The target is a Roadblock/LAMTOR2 domain-containing protein from Archaea, and the sequence shown may be only one domain of it: MQPALEGVIATAKKCAPSIHAIFIIDSAGSVSATSDPAPIPISDLSFLSSLMLIAQHIASGFKLGNVNHMFLEGKEKSMILIKATDKNSIVAVIENSMPTPPALVSLRIIVEHLKKLEELTGESQTIP
The binder is a minibinder of 63 residues, and its starting sequence was: SLEKIEIVVDKINGRPDPEEVKEFGKRLRPGPDPVIAKFAGNRIYIFAAPDEESADKKLELLN

Folding the sequences together gives this model.
Amino acid sequence: MQPALEGVIATAKKCAPSIHAIFIIDSAGSVSATSDPAPIPISDLSFLSSLMLIAQHIASGFKLGNVNHMFLEGKEKSMILIKATDKNSIVAVIENSMPTPPALVSLRIIVEHLKKLEELTGESQTIP
Amino acid sequence: SLEKIEIVVDKINGRPDPEEVKEFGKRLRPGPDPVIAKFAGNRIYIFAAPDEESADKKLELLN
């Protein structure tokens, strides 16, 4: 399962050149899979998870429905945060010199793959 | 540093209270710098901007 997810991530990154790195994180900010083996400090990832929770809280308070995604723009790089499932979120680091719309399409493919994987998490998985 | 936060929602069912959105923006980007929140369509924008006019100009550039 995890090797297949890393394959999907690699394909998504290849199809959207603006994507510098992709991280799949849980609600605590722990990395489940990534396109970039270089570590990101746990405090940064935990902060991003907290931002998603805060955004969902304010959306509920304003009766705006579900948060689809968040886009955090910096000067050189940006981030797209997507709450893919109850357990997993996607953090994509984007180069600002490139168009964002192709990145979102690629990330949505990962979202659908994660949903499929989570439908399978209740199954007994025996690995030799 | 963070220039802008954009939150995309499924739909806006009411009119957000600008003061509550401003407080949300300060929680996301704490500090002494002014934070201005704007909404347009199904998006909430939180800008690092000194006043409403500067934020409106930034919003115009996105559209």

The effects described here are what a structure prediction model leads us to expect, and real binding may differ.

The site on the target combined a strand, N68 to E73, with the loops on either side of it and a greasy helical patch formed by A55, I58, A59 and F62. The starting binder laid its first strand along the target's strand. Backbone hydrogen bonds ran from binder E3 and K4 to the target's E73, from E6 to F71, from V8 to N68 and H69, and from D10 to N66. K4 also formed a salt bridge with E73. Further along, binder P16, E20 and V21 rested on the target's F62, F24 sat against I54, A55 and I58, and I44 met L64. Each variant below was built on the best design so far, and its edits were kept only if it was predicted to bind better.

The first variant was E3G + F24L. It was predicted to be a much weaker binder than the best design so far, so neither edit was kept. E3 had reached the target's E73, G74 and K75, and F24 had filled the patch at I54, A55 and I58. The new complex was not modelled confidently enough to read its contacts. One likely factor is that glycine has no side chain to offer at position 3.

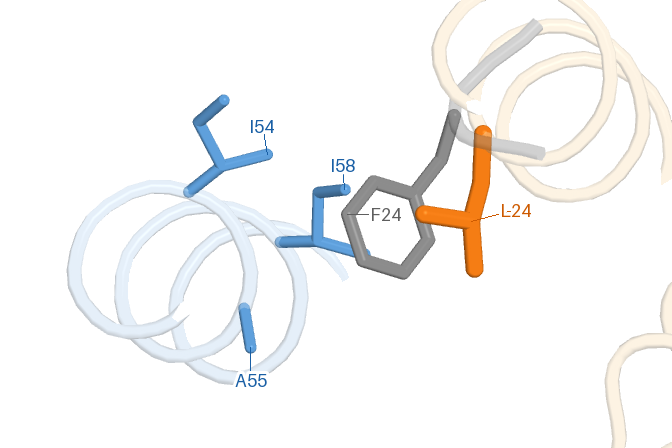
Close-up of F24L near the target's I54, A55 and I58, with the old side chain in gray, the new one in orange and the target's residues in blue. Dashes in these pictures mark polar contacts in a single prediction; the text follows the consensus of the predictions, so the two can differ.

Next, the binder was changed by E3P + V8E + N13E. The predicted consequence for binding was severe impairment, and the best design stayed as it was. E3 and V8 both made backbone hydrogen bonds to the target's strand, while the side chain of N13 bonded to the backbone of K63. No trustworthy arrangement emerged for the variant. Proline fits poorly into hydrogen-bonded strands, which may have contributed.

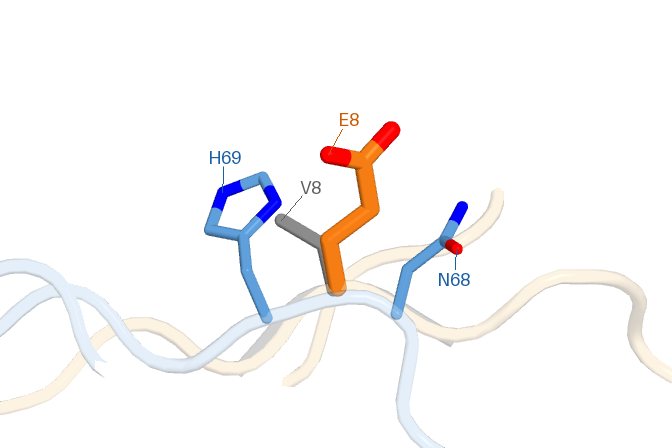
Close-up of V8E beside the target's N68 and H69.

Then came E6V + F24M. Upon these edits, the complex was predicted to form about as readily as before, and the best design was left unchanged. V6 kept the backbone hydrogen bond to the target's F71 and also leaned on that residue. M24 gave up I54 and A55 but held I58 and gained F62. Both new side chains are hydrophobic, which probably suited these greasy neighbors.

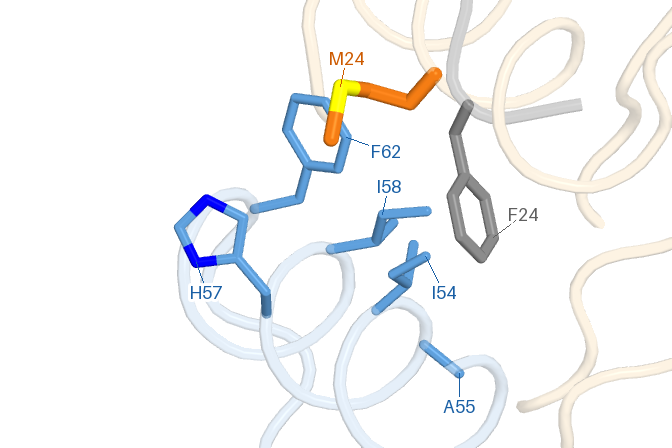
Close-up of F24M near the target's I54, A55, H57, I58 and F62.

The fourth variant was E6D + P16K + V21E. With these edits made, the binder was predicted to bind the target far worse, and all three were dropped. P16 and V21 had both rested on the target's F62, and E6 had paired with F71 through its backbone. The model gave no reliable view of the new contacts. Placing charges beside the greasy F62 may have hurt, though the three effects cannot be separated.

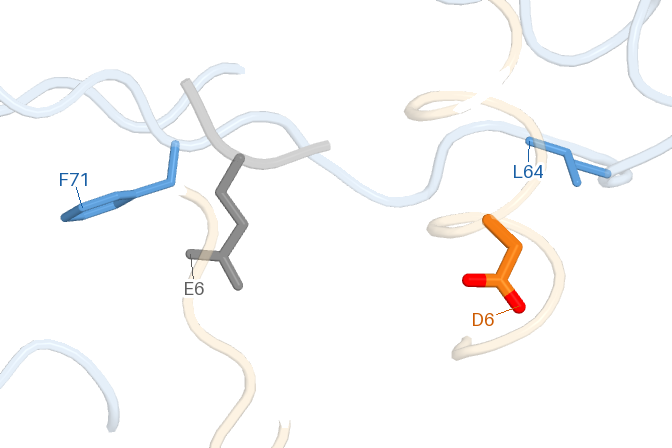
Close-up of E6D near the target's L64 and F71, with the variant laid onto the earlier design's pose.

The fifth variant put L2I + K4R + I44L into the binder. Predicted affinity for the target rose by a large margin, and all three edits were carried forward. R4 kept both the backbone hydrogen bond and the salt bridge to the target's E73. L44 moved from L64 to F62, while I2 touched L72 and E73 only lightly. Elsewhere, binder I7 gained I58, D10 gained N68 and P16 gained L64, although I12 lost its packing on L64 and N13 its bond to K63. Keeping a positive charge opposite E73 fits the result, but the credit belongs to the three edits together.

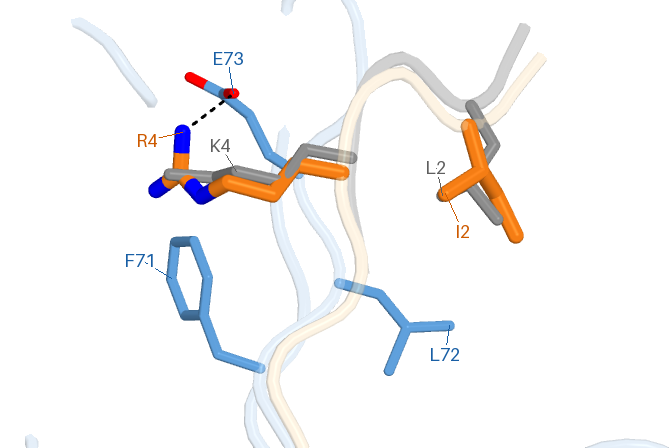
Close-up of K4R and L2I near the target's F71, L72 and E73.

E6Q + V21T + L44M was computed against this new best design, and the predicted outcome was strongly negative for binding. The edits were not kept. In the best design, E6 now packed on the target's F71 as well as pairing with it, and V21 and L44 both lay on F62. The variant's contacts could not be resolved with confidence. Threonine is more polar than valine, so it may have been a poorer partner for F62.

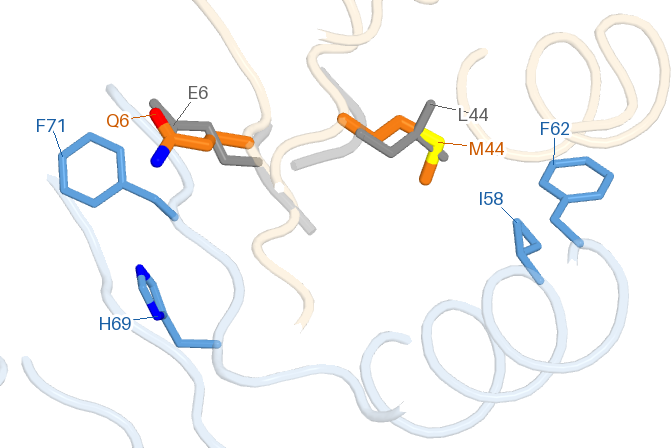
Close-up of E6Q and L44M near the target's I58, F62, H69 and F71.

The R4I + E6D + V8T variant was predicted to be a far weaker binder than the best design so far, which remained in place. R4 had held the target's E73 by a salt bridge, E6 had met F71, and V8 had paired with N68 and H69 while packing on H69. The replacement contacts were too uncertain to interpret. Isoleucine carries no charge, so it could not have kept the salt bridge, a plausible part of the loss.

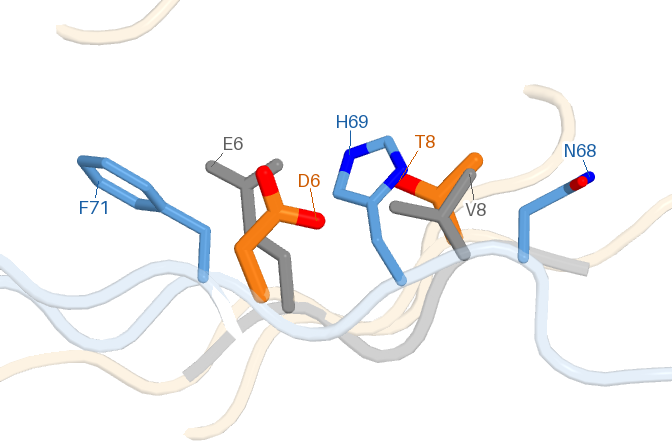
Close-up of V8T and E6D near the target's N68, H69 and F71.

The binder was then changed by V8P + D10N. Strong impairment of binding was predicted, and the best design stood. P8 still packed on the target's H69 but lost the backbone hydrogen bonds to N68 and H69. N10 lost its bonds to N66 and N68 and only grazed L64, G65 and N66. New packing by I2 on L72, E20 on F62 and F24 on L64 did not make up for this. Proline's poor fit in a paired strand probably mattered.

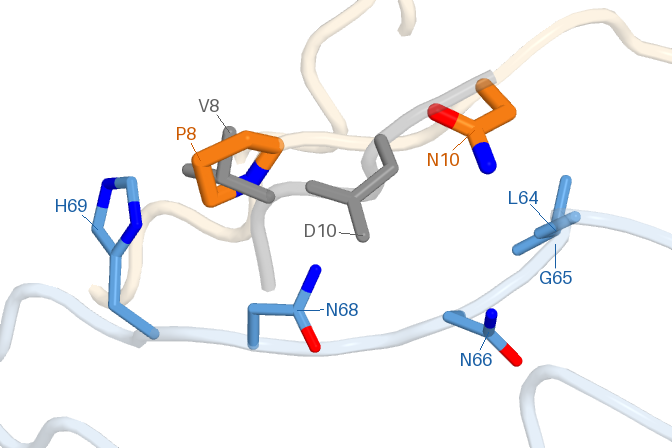
Close-up of V8P and D10N near the target's L64, G65, N66, N68 and H69.

Another variant carried E3R + R4D + F24H. Upon these edits, the complex was predicted to form much less readily, and none was retained. E3 had packed on the target's K75, R4 had bridged to E73, and F24 had covered I58 and F62. The model did not settle on a dependable complex. D4 would have put a negative charge where the binder had been answering the negative E73, a likely source of trouble.

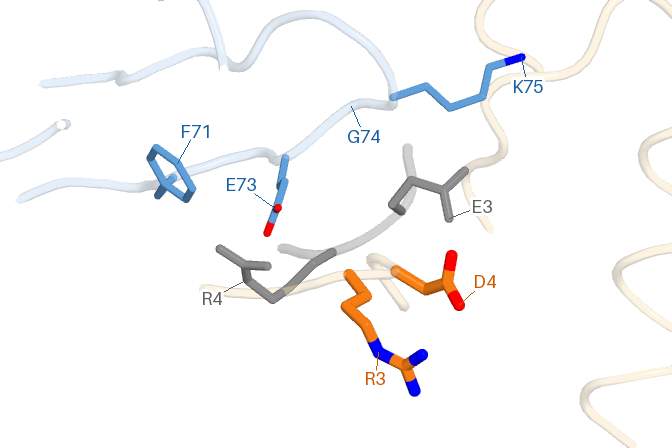
Close-up of E3R and R4D near the target's F71, E73, G74 and K75.

A gentler pair followed, S1V + E3Q. With it in place, the binder was predicted to bind the target worse, by a clear but not extreme margin, and the edits were dropped. V1 brushed the target's E73, G74 and K75 just as S1 had. Q3 kept its backbone hydrogen bond to E73 and packed on both G74 and K75. Contacts alone therefore do not explain the loss, though removing a negative charge near the positive K75 may have counted.

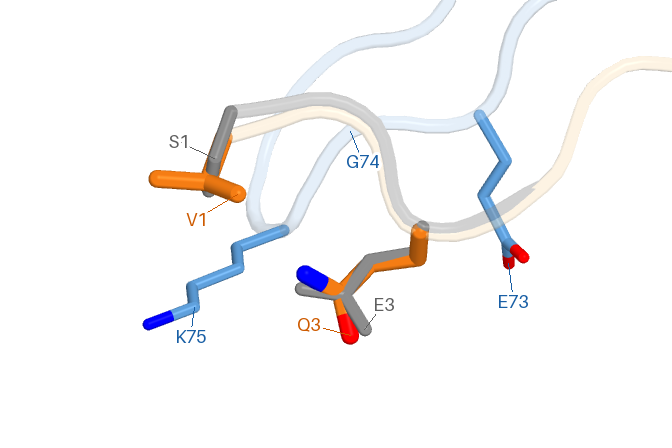
Close-up of E3Q and S1V near the target's E73, G74 and K75.

When D10S + E20D + L44I went into the binder, predicted affinity for the target fell, again plainly rather than drastically. The best design was kept. S10 bonded to the target's L64 and N66 but lost D10's hydrogen bond to, and packing on, N68. D20 packed on F62, while I44 left F62 for L64. The shorter, uncharged serine may have been unable to reach N68, but the other two edits could have contributed.

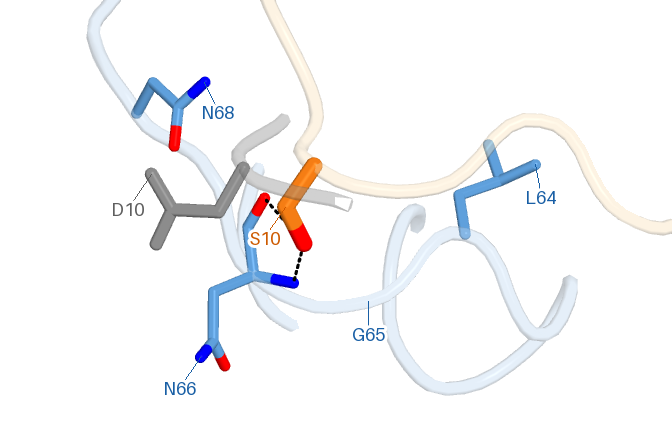
Close-up of D10S near the target's L64, G65, N66 and N68.

I2E + E20K was computed against the best design so far, with a strongly negative predicted outcome for binding. Neither edit was carried forward. I2 had lightly touched the target's L72 and E73, and E20 had skimmed F62. The variant's own contacts were left unclear. A negative side chain at position 2, close to greasy L72 and negative E73, looks ill matched.

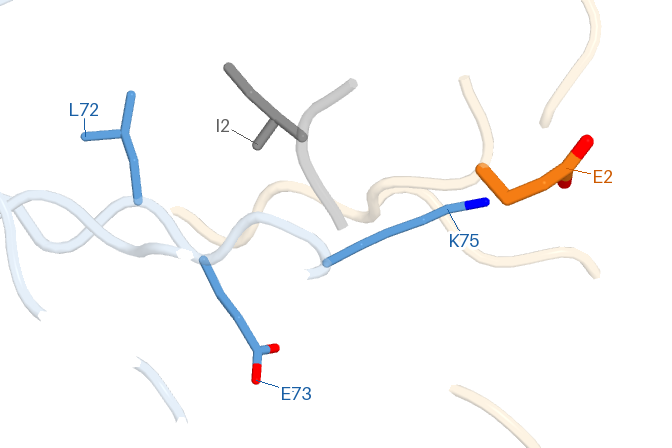
Close-up of I2E near the target's L72, E73 and K75, with the variant laid onto the earlier design's pose.

The P30S + K38R variant was predicted to be a stronger binder than the best design so far, and it took over that role. Neither position had a steady contact with the target before or after the edits. Elsewhere, I2 now packed on the target's L72, and E3 came close to the like-charged E73. The contacts do not show why these distant edits helped, or which of the two mattered.

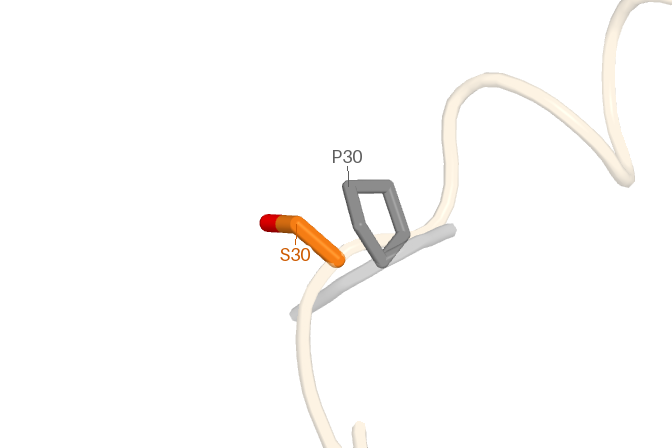
Close-up of P30S, with no target residue near enough to be drawn.

The binder was next changed by E3D + E6I + I12L. The predicted result was severe impairment, and the edits were left out. D3 held its backbone hydrogen bond to the target's E73 but lost K75. I6 kept both its bond to F71 and its packing there, and L12, like I12, barely met L64. P16 also lost F62. Aspartate's shorter side chain may explain the lost contact with K75.

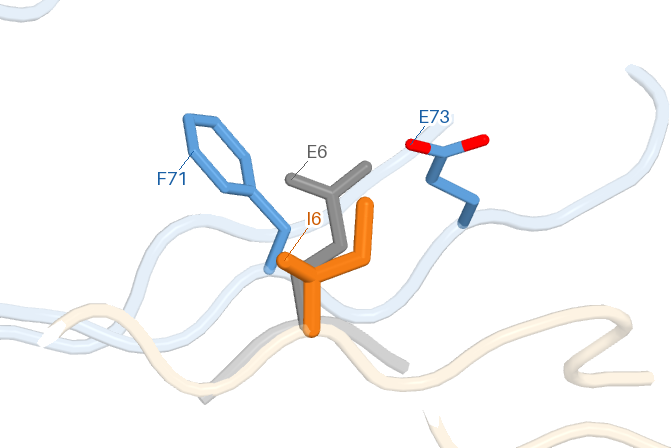
Close-up of E6I near the target's F71 and E73.

Upon E3A + E6D + L44Q, the complex was predicted to form far less readily, so the best design was unchanged. E3 had packed on the target's K75, E6 on F71 and L44 on F62. No new contacts could be assigned with confidence. Polar glutamine was probably a poor substitute for leucine against F62.

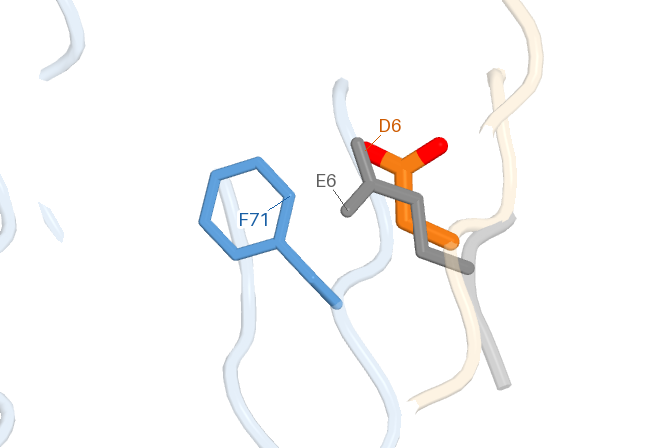
Close-up of E6D beside the target's F71.

With D10F + I12W made, the binder was predicted to bind the target much worse, and both edits were rejected. D10 had paired with the target's N66 and hydrogen-bonded to N68, whereas I12 had only grazed L64. The altered interface could not be modelled reliably. Phenylalanine's nonpolar side chain could not have replaced aspartate's polar one near N68.

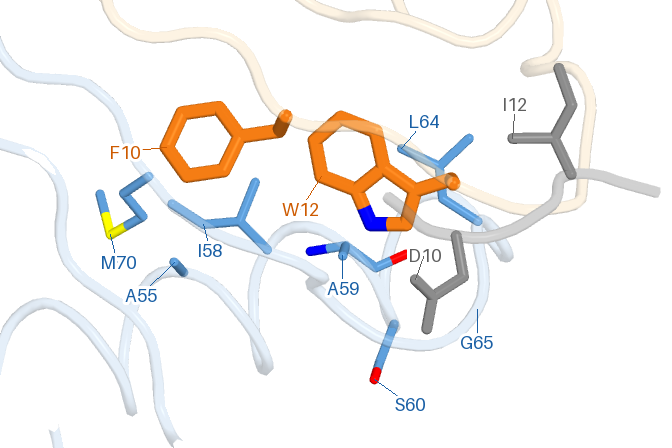
Close-up of D10F and I12W near the target's A55, I58, A59, S60, L64, G65 and M70, with the variant laid onto the earlier design's pose.

When E6D + D10E + F24Q went into the binder, predicted affinity for the target fell sharply, and the best design held its place. D6 preserved the backbone bond to, and packing on, the target's F71. E10 kept N66 and still packed on N68 but lost the hydrogen bond there. Q24 held F62 and let go of I58. Polar glutamine is a weaker match for that greasy patch, which may be part of the answer.

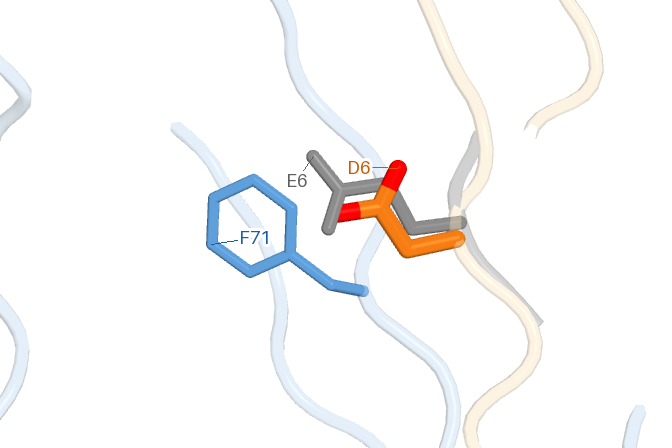
Close-up of E6D beside the target's F71.

Finally, I5F + D10F was computed against the best design so far, and the predicted outcome was strongly negative for binding. Neither edit was kept. I5 had lightly touched the target's M70, F71 and L72, and D10 had served N66 and N68. The model offered no firm replacement for those contacts. Losing aspartate's polar, charged side chain again seems a reasonable suspect.

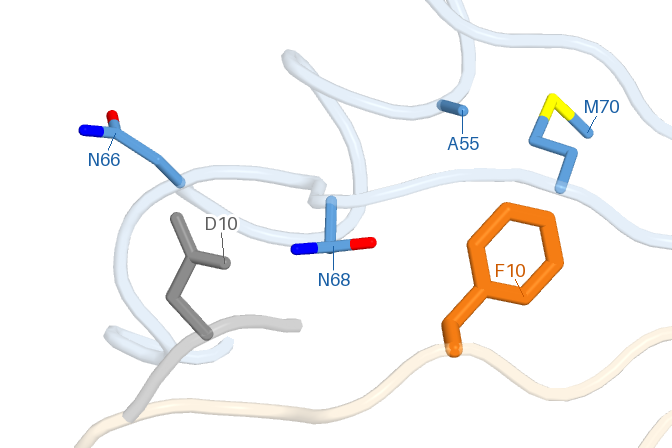
Close-up of D10F near the target's A55, N66, N68 and M70, with the variant laid onto the earlier design's pose.

The overall best was therefore the design carrying L2I, K4R, P30S, K38R and I44L, predicted to bind far better than the start: SIERIEIVVDKINGRPDPEEVKEFGKRLRSGPDPVIARFAGNRLYIFAAPDEESADKKLELLN

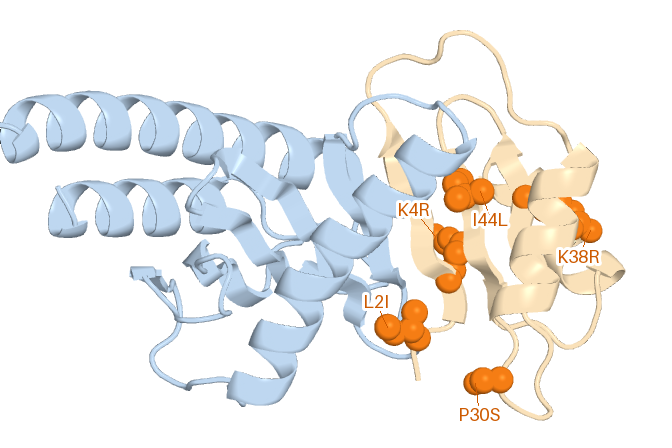
The whole final complex, with the target in pale blue, the binder in pale orange and the side chains that differ from the start as orange spheres.

For this target, the predictions favor a binder strand that pairs through its backbone with the target's N66 to E73. Position 4 should carry a positive side chain facing E73, since lysine and arginine both made the salt bridge, while the variants with isoleucine or aspartate fared badly. Position 10 is best left as aspartate, which served N66 and N68; asparagine, serine, glutamate and phenylalanine all appeared in losing variants. Glutamate at position 3 also outlasted every replacement tried, despite lying near the like-charged E73. At position 8, valine is the safe choice, and proline is best avoided within the paired strand.

Around the target's F62, I58 and L64, the binder wants hydrophobic side chains: leucine at 44, valine at 21, proline at 16, and phenylalanine at 24, where methionine may also serve. Polar or charged replacements there always came in losing company. Position 2 suits a small greasy residue near L72, not a negative one. Position 6 is less clear: valine was tolerated, yet every variant with aspartate did badly, even when its contacts survived. Nearly all these edits were tested in groups, so each lesson is a lean rather than a proof, and the gain from positions 30 and 38 shows that edits away from the interface can matter for reasons the contacts do not reveal.